Q: What surface does this minibinder cover on its target, a DUF4440 domain-containing protein from Rhodococcus?

Target sequence: MTTPHELRPILDELMEFEPLFHRTRVAMSRDEFDAVVDPEFREIGASGARYTRDYVQSVVERRRLRGEVNDAAELGWRVDRPALSRIAPDTYLVTYRLAQAHRVTERSSIWRFTENRWSVLFHQGTVVESGLEA

Starting binder: MKTRLERKLEQYDREYEEAERLARELYGDNPANIPDGPASPVGSPLSFSDPDDLKEFLKWLREQQ

Structure prediction before any mutation:
Amino acid sequence: MTTPHELRPILDELMEFEPLFHRTRVAMSRDEFDAVVDPEFREIGASGARYTRDYVQSVVERRRLRGEVNDAAELGWRVDRPALSRIAPDTYLVTYRLAQAHRVTERSSIWRFTENRWSVLFHQGTVVESGLEA
Amino acid sequence: MKTRLERKLEQYDREYEEAERLARELYGDNPANIPDGPASPVGSPLSFSDPDDLKEFLKWLREQQ
Repeated sequence: MTTPHELRPILDELMEFEPLFHRTRVAMSRDEFDAVVDPEFREIGASGARYTRDYVQSVVERRRLRGEVNDAAELGWRVDRPALSRIAPDTYLVTYRLAQAHRVTERSSIWRFTENRWSVLFHQGTVVESGLEA
Repeated sequence: MKTRLERKLEQYDREYEEAERLARELYGDNPANIPDGPASPVGSPLSFSDPDDLKEFLKWLREQQ
């Protein structure tokens, strides 16, 4: 499934936020988190564990206080096959494959654009088993 | 009394501290010396994509002892 040509600029913009919480342009302060992350945000980790918005915010804040300035590119992570679908008038599904040193995962994020701002509503990772290729 | 959230965050903190301790014991203070392996962090201090990565890296470190 490819991204429609007219949606490519939106995909490019959203990929400045992804991998979620690991881009230098997305600051990790509480105010900056609250500006980007929807009040009803939740996450499912690649293990299947469910993470609330408050838990995720607290982990992101811990990274900031420890001085973790990490960008996915600096960590050597690779994003493959990013794709975008419009699923409602102001709402988009982003998917991509994330290759890290220890595993490959498929990632999904749901983003909404309103009032000239992006807000992430949901993120999920899924481990790619060895031997599965797209 | 501690909430469920506070207990989960304390567990995260314990796991992070153990991973940092083990990595230093095995590979020294320079994270660049950690071999290319599962969840190998880059930069200083250690960096992980999410709590799942920390757990996987800690498991890997324990296997290196």

A: The binder's first helix lies along a target helix bearing Y55, V59, R62 and R66. Its long loop and the start of its second helix cover neighbouring strands and loops, including target S47, H102, R103 and R107. All structures and effects on binding here are computed, not measured.

Q: In the first helix, binder D13 forms salt bridges with target R62 and R66. What does D13S do?

A: The modelled interaction gets weaker, and the variant cannot be placed reliably. Serine is short and uncharged, so it probably cannot hold the two arginines.

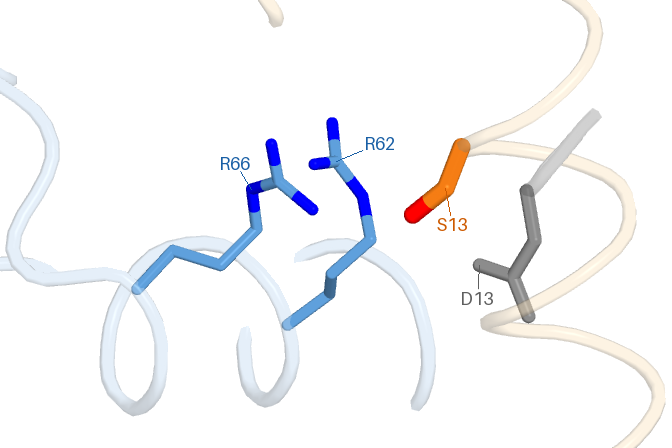
D13S beside target R62 and R66, with the old side chain gray, the new one orange and target residues blue. Only one of the repeated predictions is pictured each time, with dashes for its possible hydrogen bonds; some don't hold up in repeat predictions, and the text doesn't count them.

Q: Binder D52, in the second helix, hydrogen bonds to target S47, Y51 and the backbone of A46 and S47. What about D52K?

A: It is predicted to be deleterious, leaving the starting design ahead. No dependable pose emerges, but lysine presumably cannot replace aspartate as a compact hydrogen bond acceptor.

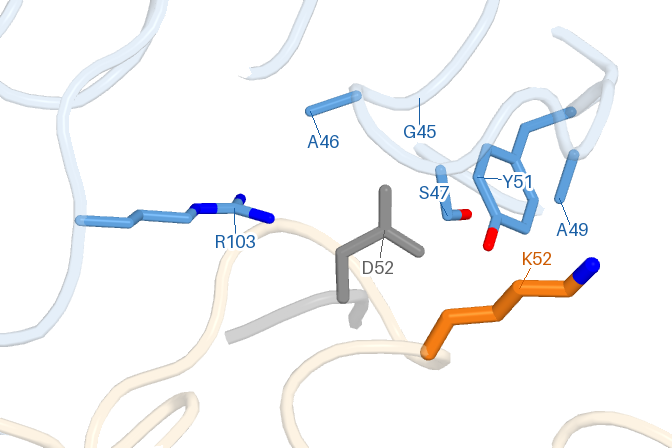
D52K with target G45, A46, S47 and Y51.

Q: Binder A39, in the loop, has no steady target contact. How does A39F fare?

A: The modelled interaction gets much stronger, making this the best design so far. F39 rests against target A101, and binder P41 gains contact with target V69. Binder D50 also loses its close approach to the like-charged target E43, while binder F48 loses a backbone bond to target H22. The larger side chain may help by resettling the loop.

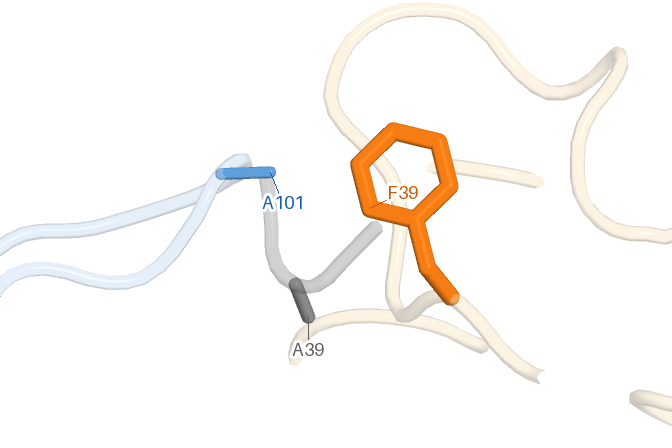
A39F near target A101, with the old binder laid onto the new pose.

Q: With F39 carried forward, what about E56Q? Binder E56, in the second helix, forms a salt bridge with target R103.

A: That is expected to hurt. Q56 still hydrogen bonds to R103, but the target contacts of binder F39 and P41 disappear. A neutral amide is probably a poorer partner for this arginine than an acid.

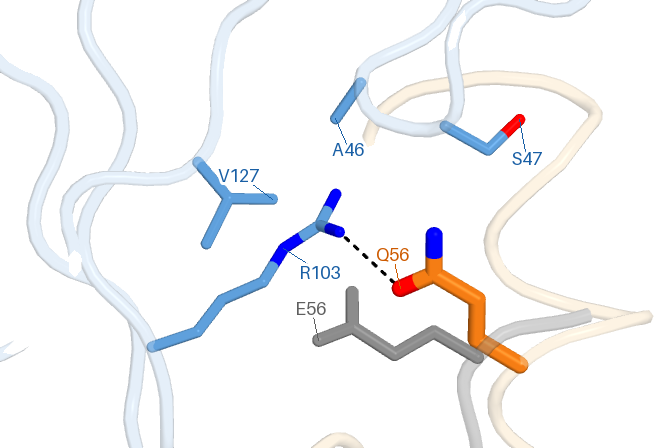
E56Q with target A46, S47, R103 and V127.

Q: Binder loop residue D50 pairs with target R103 and R107, while K55 in the second helix grazes target Y51. What happens with D50W plus K55Y?

A: The pair is predicted to be strongly deleterious, and its placement is uncertain. Trading two salt bridges for a bulky ring is a plausible cause, though this variant cannot separate the edits.

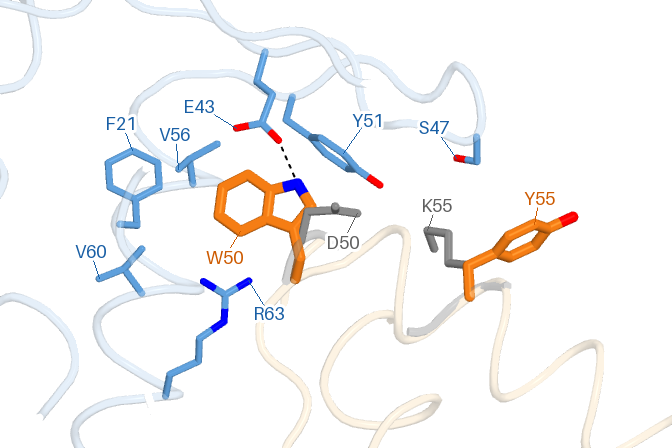
D50W and K55Y amid target residues including E43, S47, Y51 and R63.

Q: And L9F with I34S? Binder L9, in the first helix, sits against target Y55, S58 and R62, while loop residue I34 has no lasting target contact.

A: The modelled interaction becomes much weaker, with no trustworthy pose. Phenylalanine may crowd the meeting of the helices, or serine may remove support within the binder's loop.

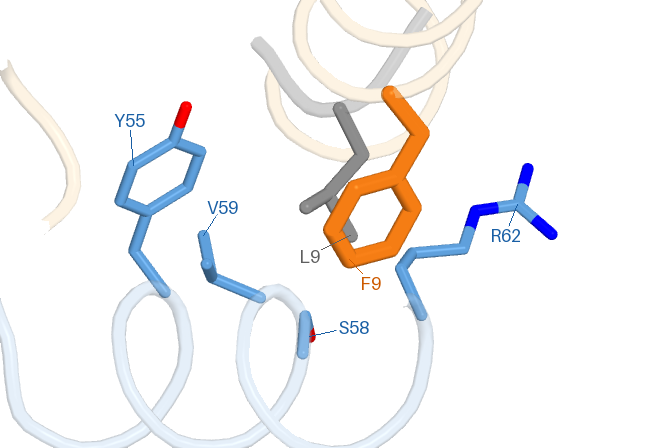
L9F with target Y55, S58, V59 and R62.

Q: Binder loop residue F48 hydrogen bonds through its backbone to target R63. What does F48D do?

A: It is expected to hurt greatly, and no clear binding arrangement emerges. The backbone bond does not explain this, since aspartate could make it too. Perhaps the ring supports the loop's shape.

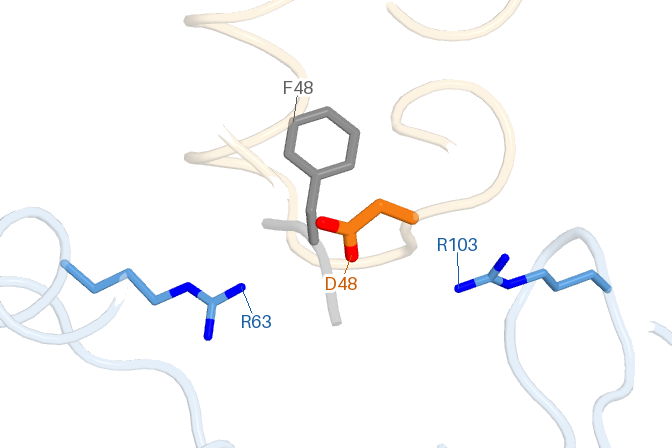
F48D with target R63 and R103.

Q: In the second helix, binder D53 hydrogen bonds to target Q100 and H102 and forms a salt bridge with R103. What about D53N?

A: The predicted interaction weakens. N53 hydrogen bonds to H102 and R103, but the salt bridge and the Q100 bond go, and the binder shifts, losing loop contacts with target V69 and A101. Asparagine is nearly the same size, so charge probably matters.

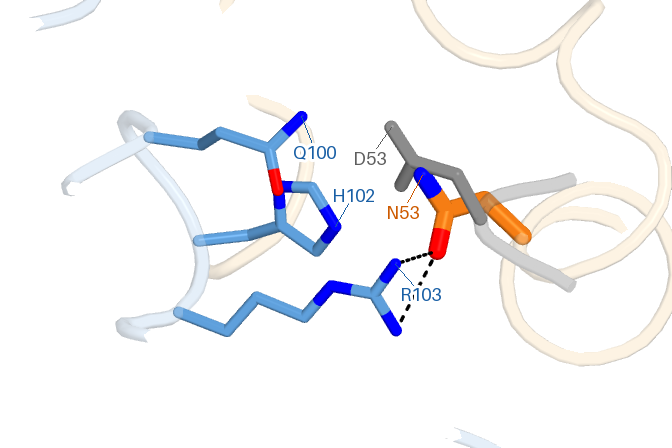
D53N with target Q100, H102 and R103.

Q: In the binder's loop, G37 brushes target A101 and H102, and P38 leans on H102. How do G37L and P38I do together?

A: They are predicted to be deleterious. L37 finds no steady partner, I38 lies against target V69, E74 and L75 instead, and binder F39 and P41 lose their contacts. Glycine and proline have unusual backbone preferences, so replacing both may reroute the loop.

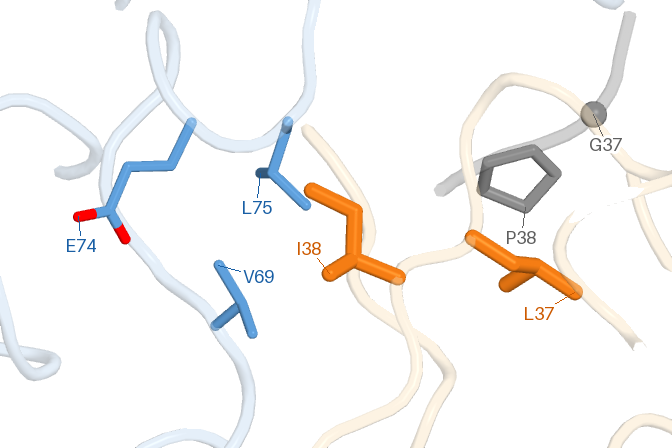
G37L and P38I with target V69, E74 and L75, the old binder laid onto the new pose.

Q: What about D36H with S49L, both in the loop? Binder D36 skims target A101 and H102. Binder S49 touches target W77 and hydrogen bonds to Q100 and R103, and through its backbone to H22 and R63.

A: A much weaker interaction is predicted. The pose shifts, with H36 against target A101 and L49 against target P19, L20, H22, W77 and R107. The added packing may not repay the loss of serine's hydrogen bonds, although either edit could be responsible.

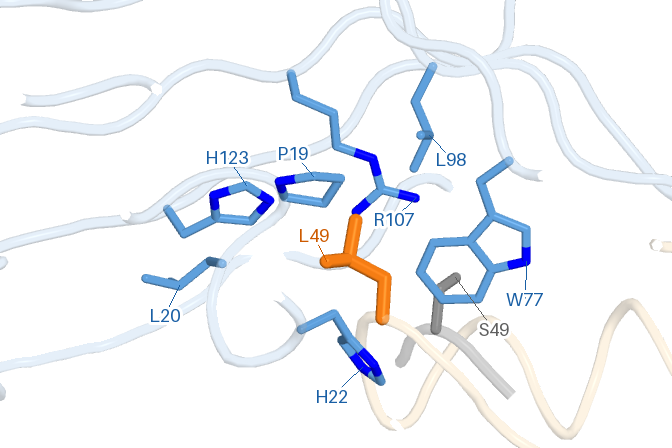
S49L with target P19, L20, H22, W77 and R107.

Q: Binder L9 and D13 both touch target R62, along with its helical neighbours. What comes of combining L9Y and D13M?

A: This is expected to hurt badly. The binder adopts a different pose, with Y9 on target A101 and M13 on A101 and H102. Added bulk, lost charge or both probably dislodge the first helix.

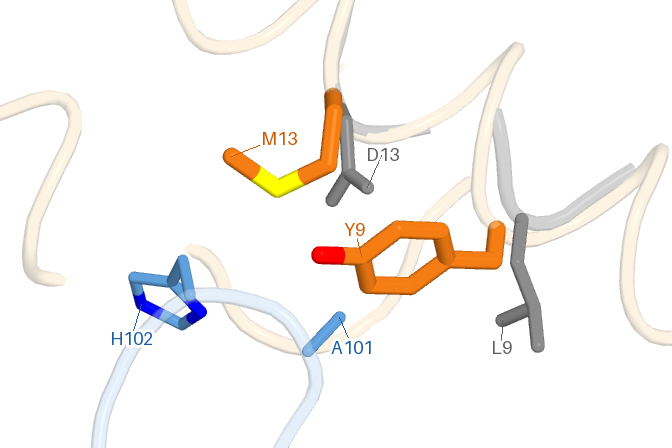
L9Y and D13M with target A101 and H102, the old binder laid onto the new pose.

Q: Back at binder F48, with its backbone bond to target R63, what does F48I do?

A: The modelled interaction gets weaker. I48 keeps that bond, but the binder shifts and loses loop contacts with target V69 and A101. The penalty is smaller than for aspartate, suggesting that a branched hydrophobic side chain replaces only part of the ring's support.

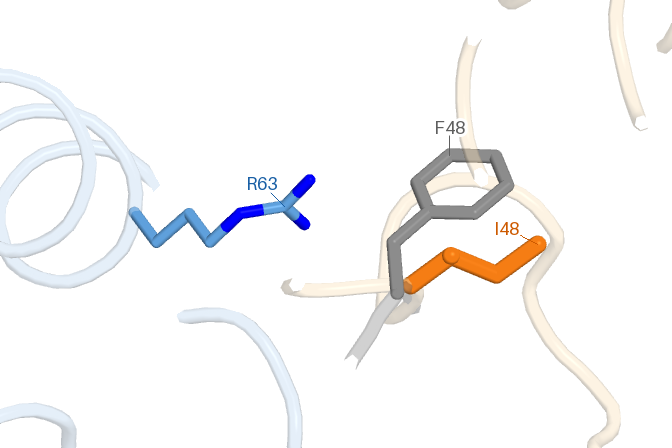
F48I beside target R63.

Q: Binder P38 rests on target H102. What about P38L alone?

A: It is predicted to be roughly neutral and is not kept. L38 has no steady target contact, binder F39 leaves target A101, and binder D53 stops packing against H102. Those contacts appear individually dispensable.

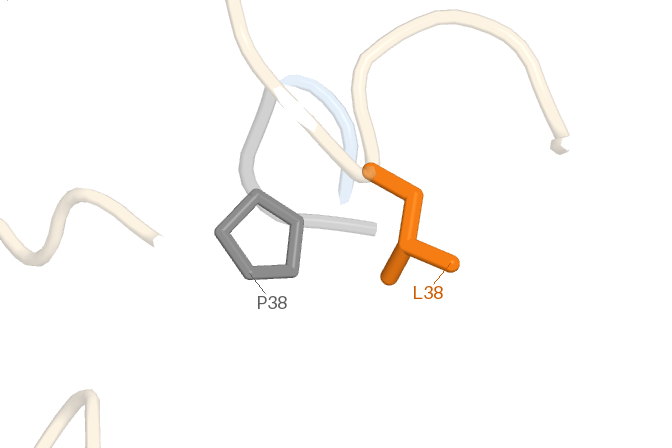
P38L, with the old binder laid onto the new pose and no target residue close enough to draw.

Q: How does D50T fare, at the binder aspartate that bridges target R103 and R107?

A: The computed interaction is far weaker, and the binder has no reliable placement. This single edit shows the position's sensitivity. Both small threonine and large tryptophan remove the charge, making the lost salt bridges the likely common cause.

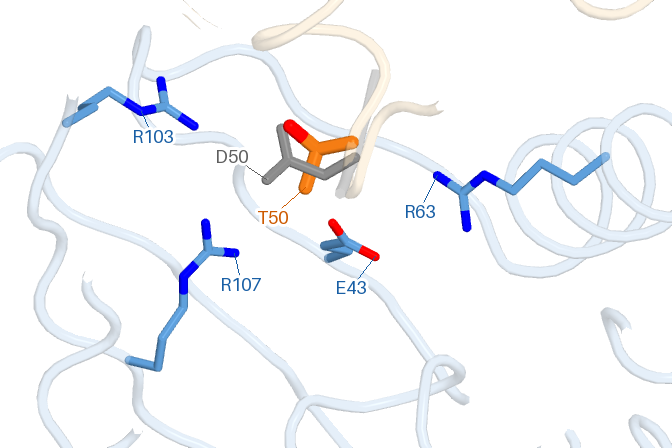
D50T with target E43, R63, R103 and R107.

Q: Binder Y12, in the first helix, lies against target V59 and R62. What does Y12W do?

A: It is predicted to be highly deleterious. Without a credible pose the new contacts are unknown, but the larger ring system may not fit where tyrosine does.

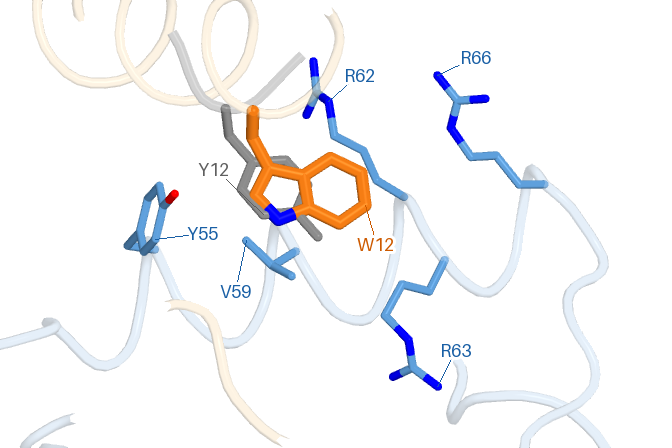
Y12W with target Y55, V59, R62, R63 and R66.

Q: And D13K, where the binder pairs with target R62 and R66?

A: That is expected to hurt severely. The binder sits differently, and K13 makes no steady target contact. Lysine is probably repelled by the arginines, and the serine and methionine variants also fit a preference for negative charge here.

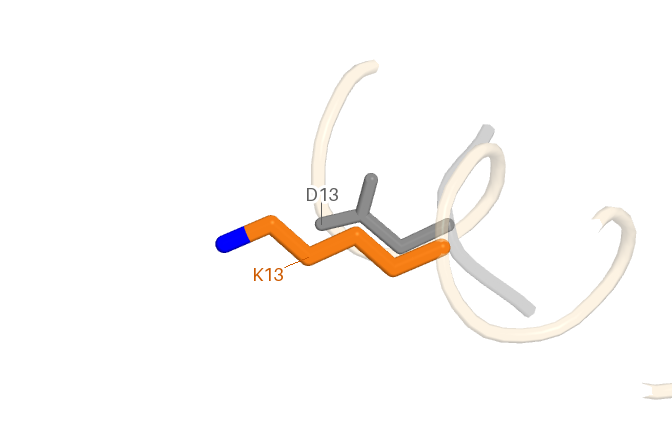
D13K, with the old binder laid onto the new pose and no target residue near enough to show.

Q: Binder K8, in the first helix, touches target Y55, while loop residue S40 has no regular target partner. What about K8A with S40M?

A: The pair is predicted to be beneficial and becomes the best design so far. A8 still touches Y55, M40 just reaches target L75, and binder F39 loses its contact with target A101. These contacts do not clearly explain the gain. Alanine favors helices and removes a positive charge near an arginine-rich surface, and methionine may add some packing, but neither can be credited alone.

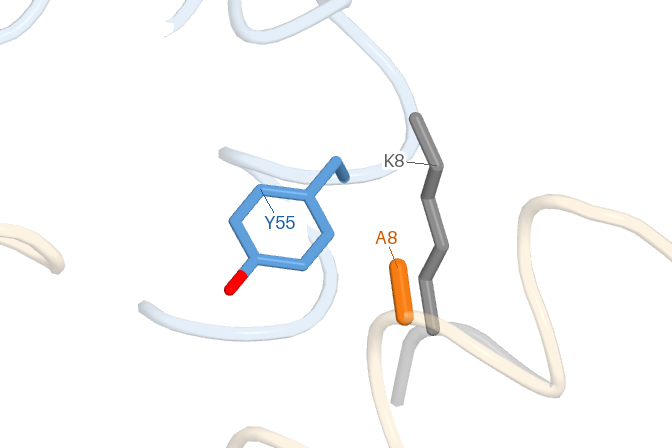
K8A beside target Y55.

Q: On that design, binder loop residue L46 lightly touches target E68. What does L46I do?

A: The modelled interaction gets much weaker. I46 still only grazes E68. Binder S47, E56 and W60 gain contacts, while P41 leaves target V69 and binder S49 loses its backbone bond to target H22. The contacts hardly explain so large a drop, though branching next to the backbone may strain the loop.

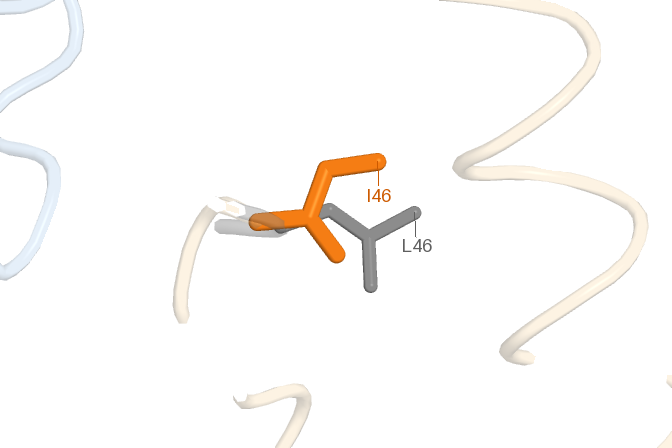
L46I, with no target residue close enough to draw.

Q: Which design comes out best overall?

A: The one carrying K8A, A39F and S40M. It has a confidently modelled interface and is predicted to interact much more strongly than the starting binder.

Final binder: MKTRLERALEQYDREYEEAERLARELYGDNPANIPDGPFMPVGSPLSFSDPDDLKEFLKWLREQQ

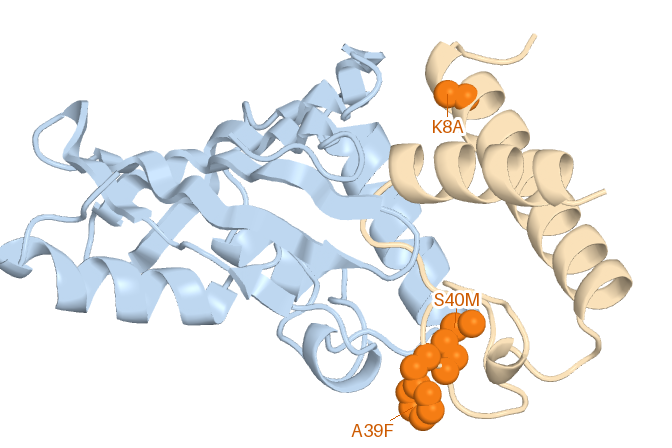
The whole final complex, with the target pale blue, the binder pale orange and the side chains changed by K8A, A39F and S40M as orange spheres.

Q: What does this target want from a binder?

A: The predictions favor acids facing its arginines: binder D13 at target R62 and R66, binder D50 at R103 and R107, and binder D53 and E56 at R103. They also favor small hydrogen bonding side chains at binder S49 and D52, and the packing of binder L9 and Y12 against the target helix, flanked by binder L5 and Y16.

Within the binder's loop, they favor phenylalanine at 39 and 48 and leucine at 46, probably for shape, while position 38 tolerates leucine. Binder A8 and M40 are favored as a pair. They argue against neutralizing or reversing the interface acids, enlarging the first helix's central packing residues, and assuming that a similar side chain is a safe substitute in the loop.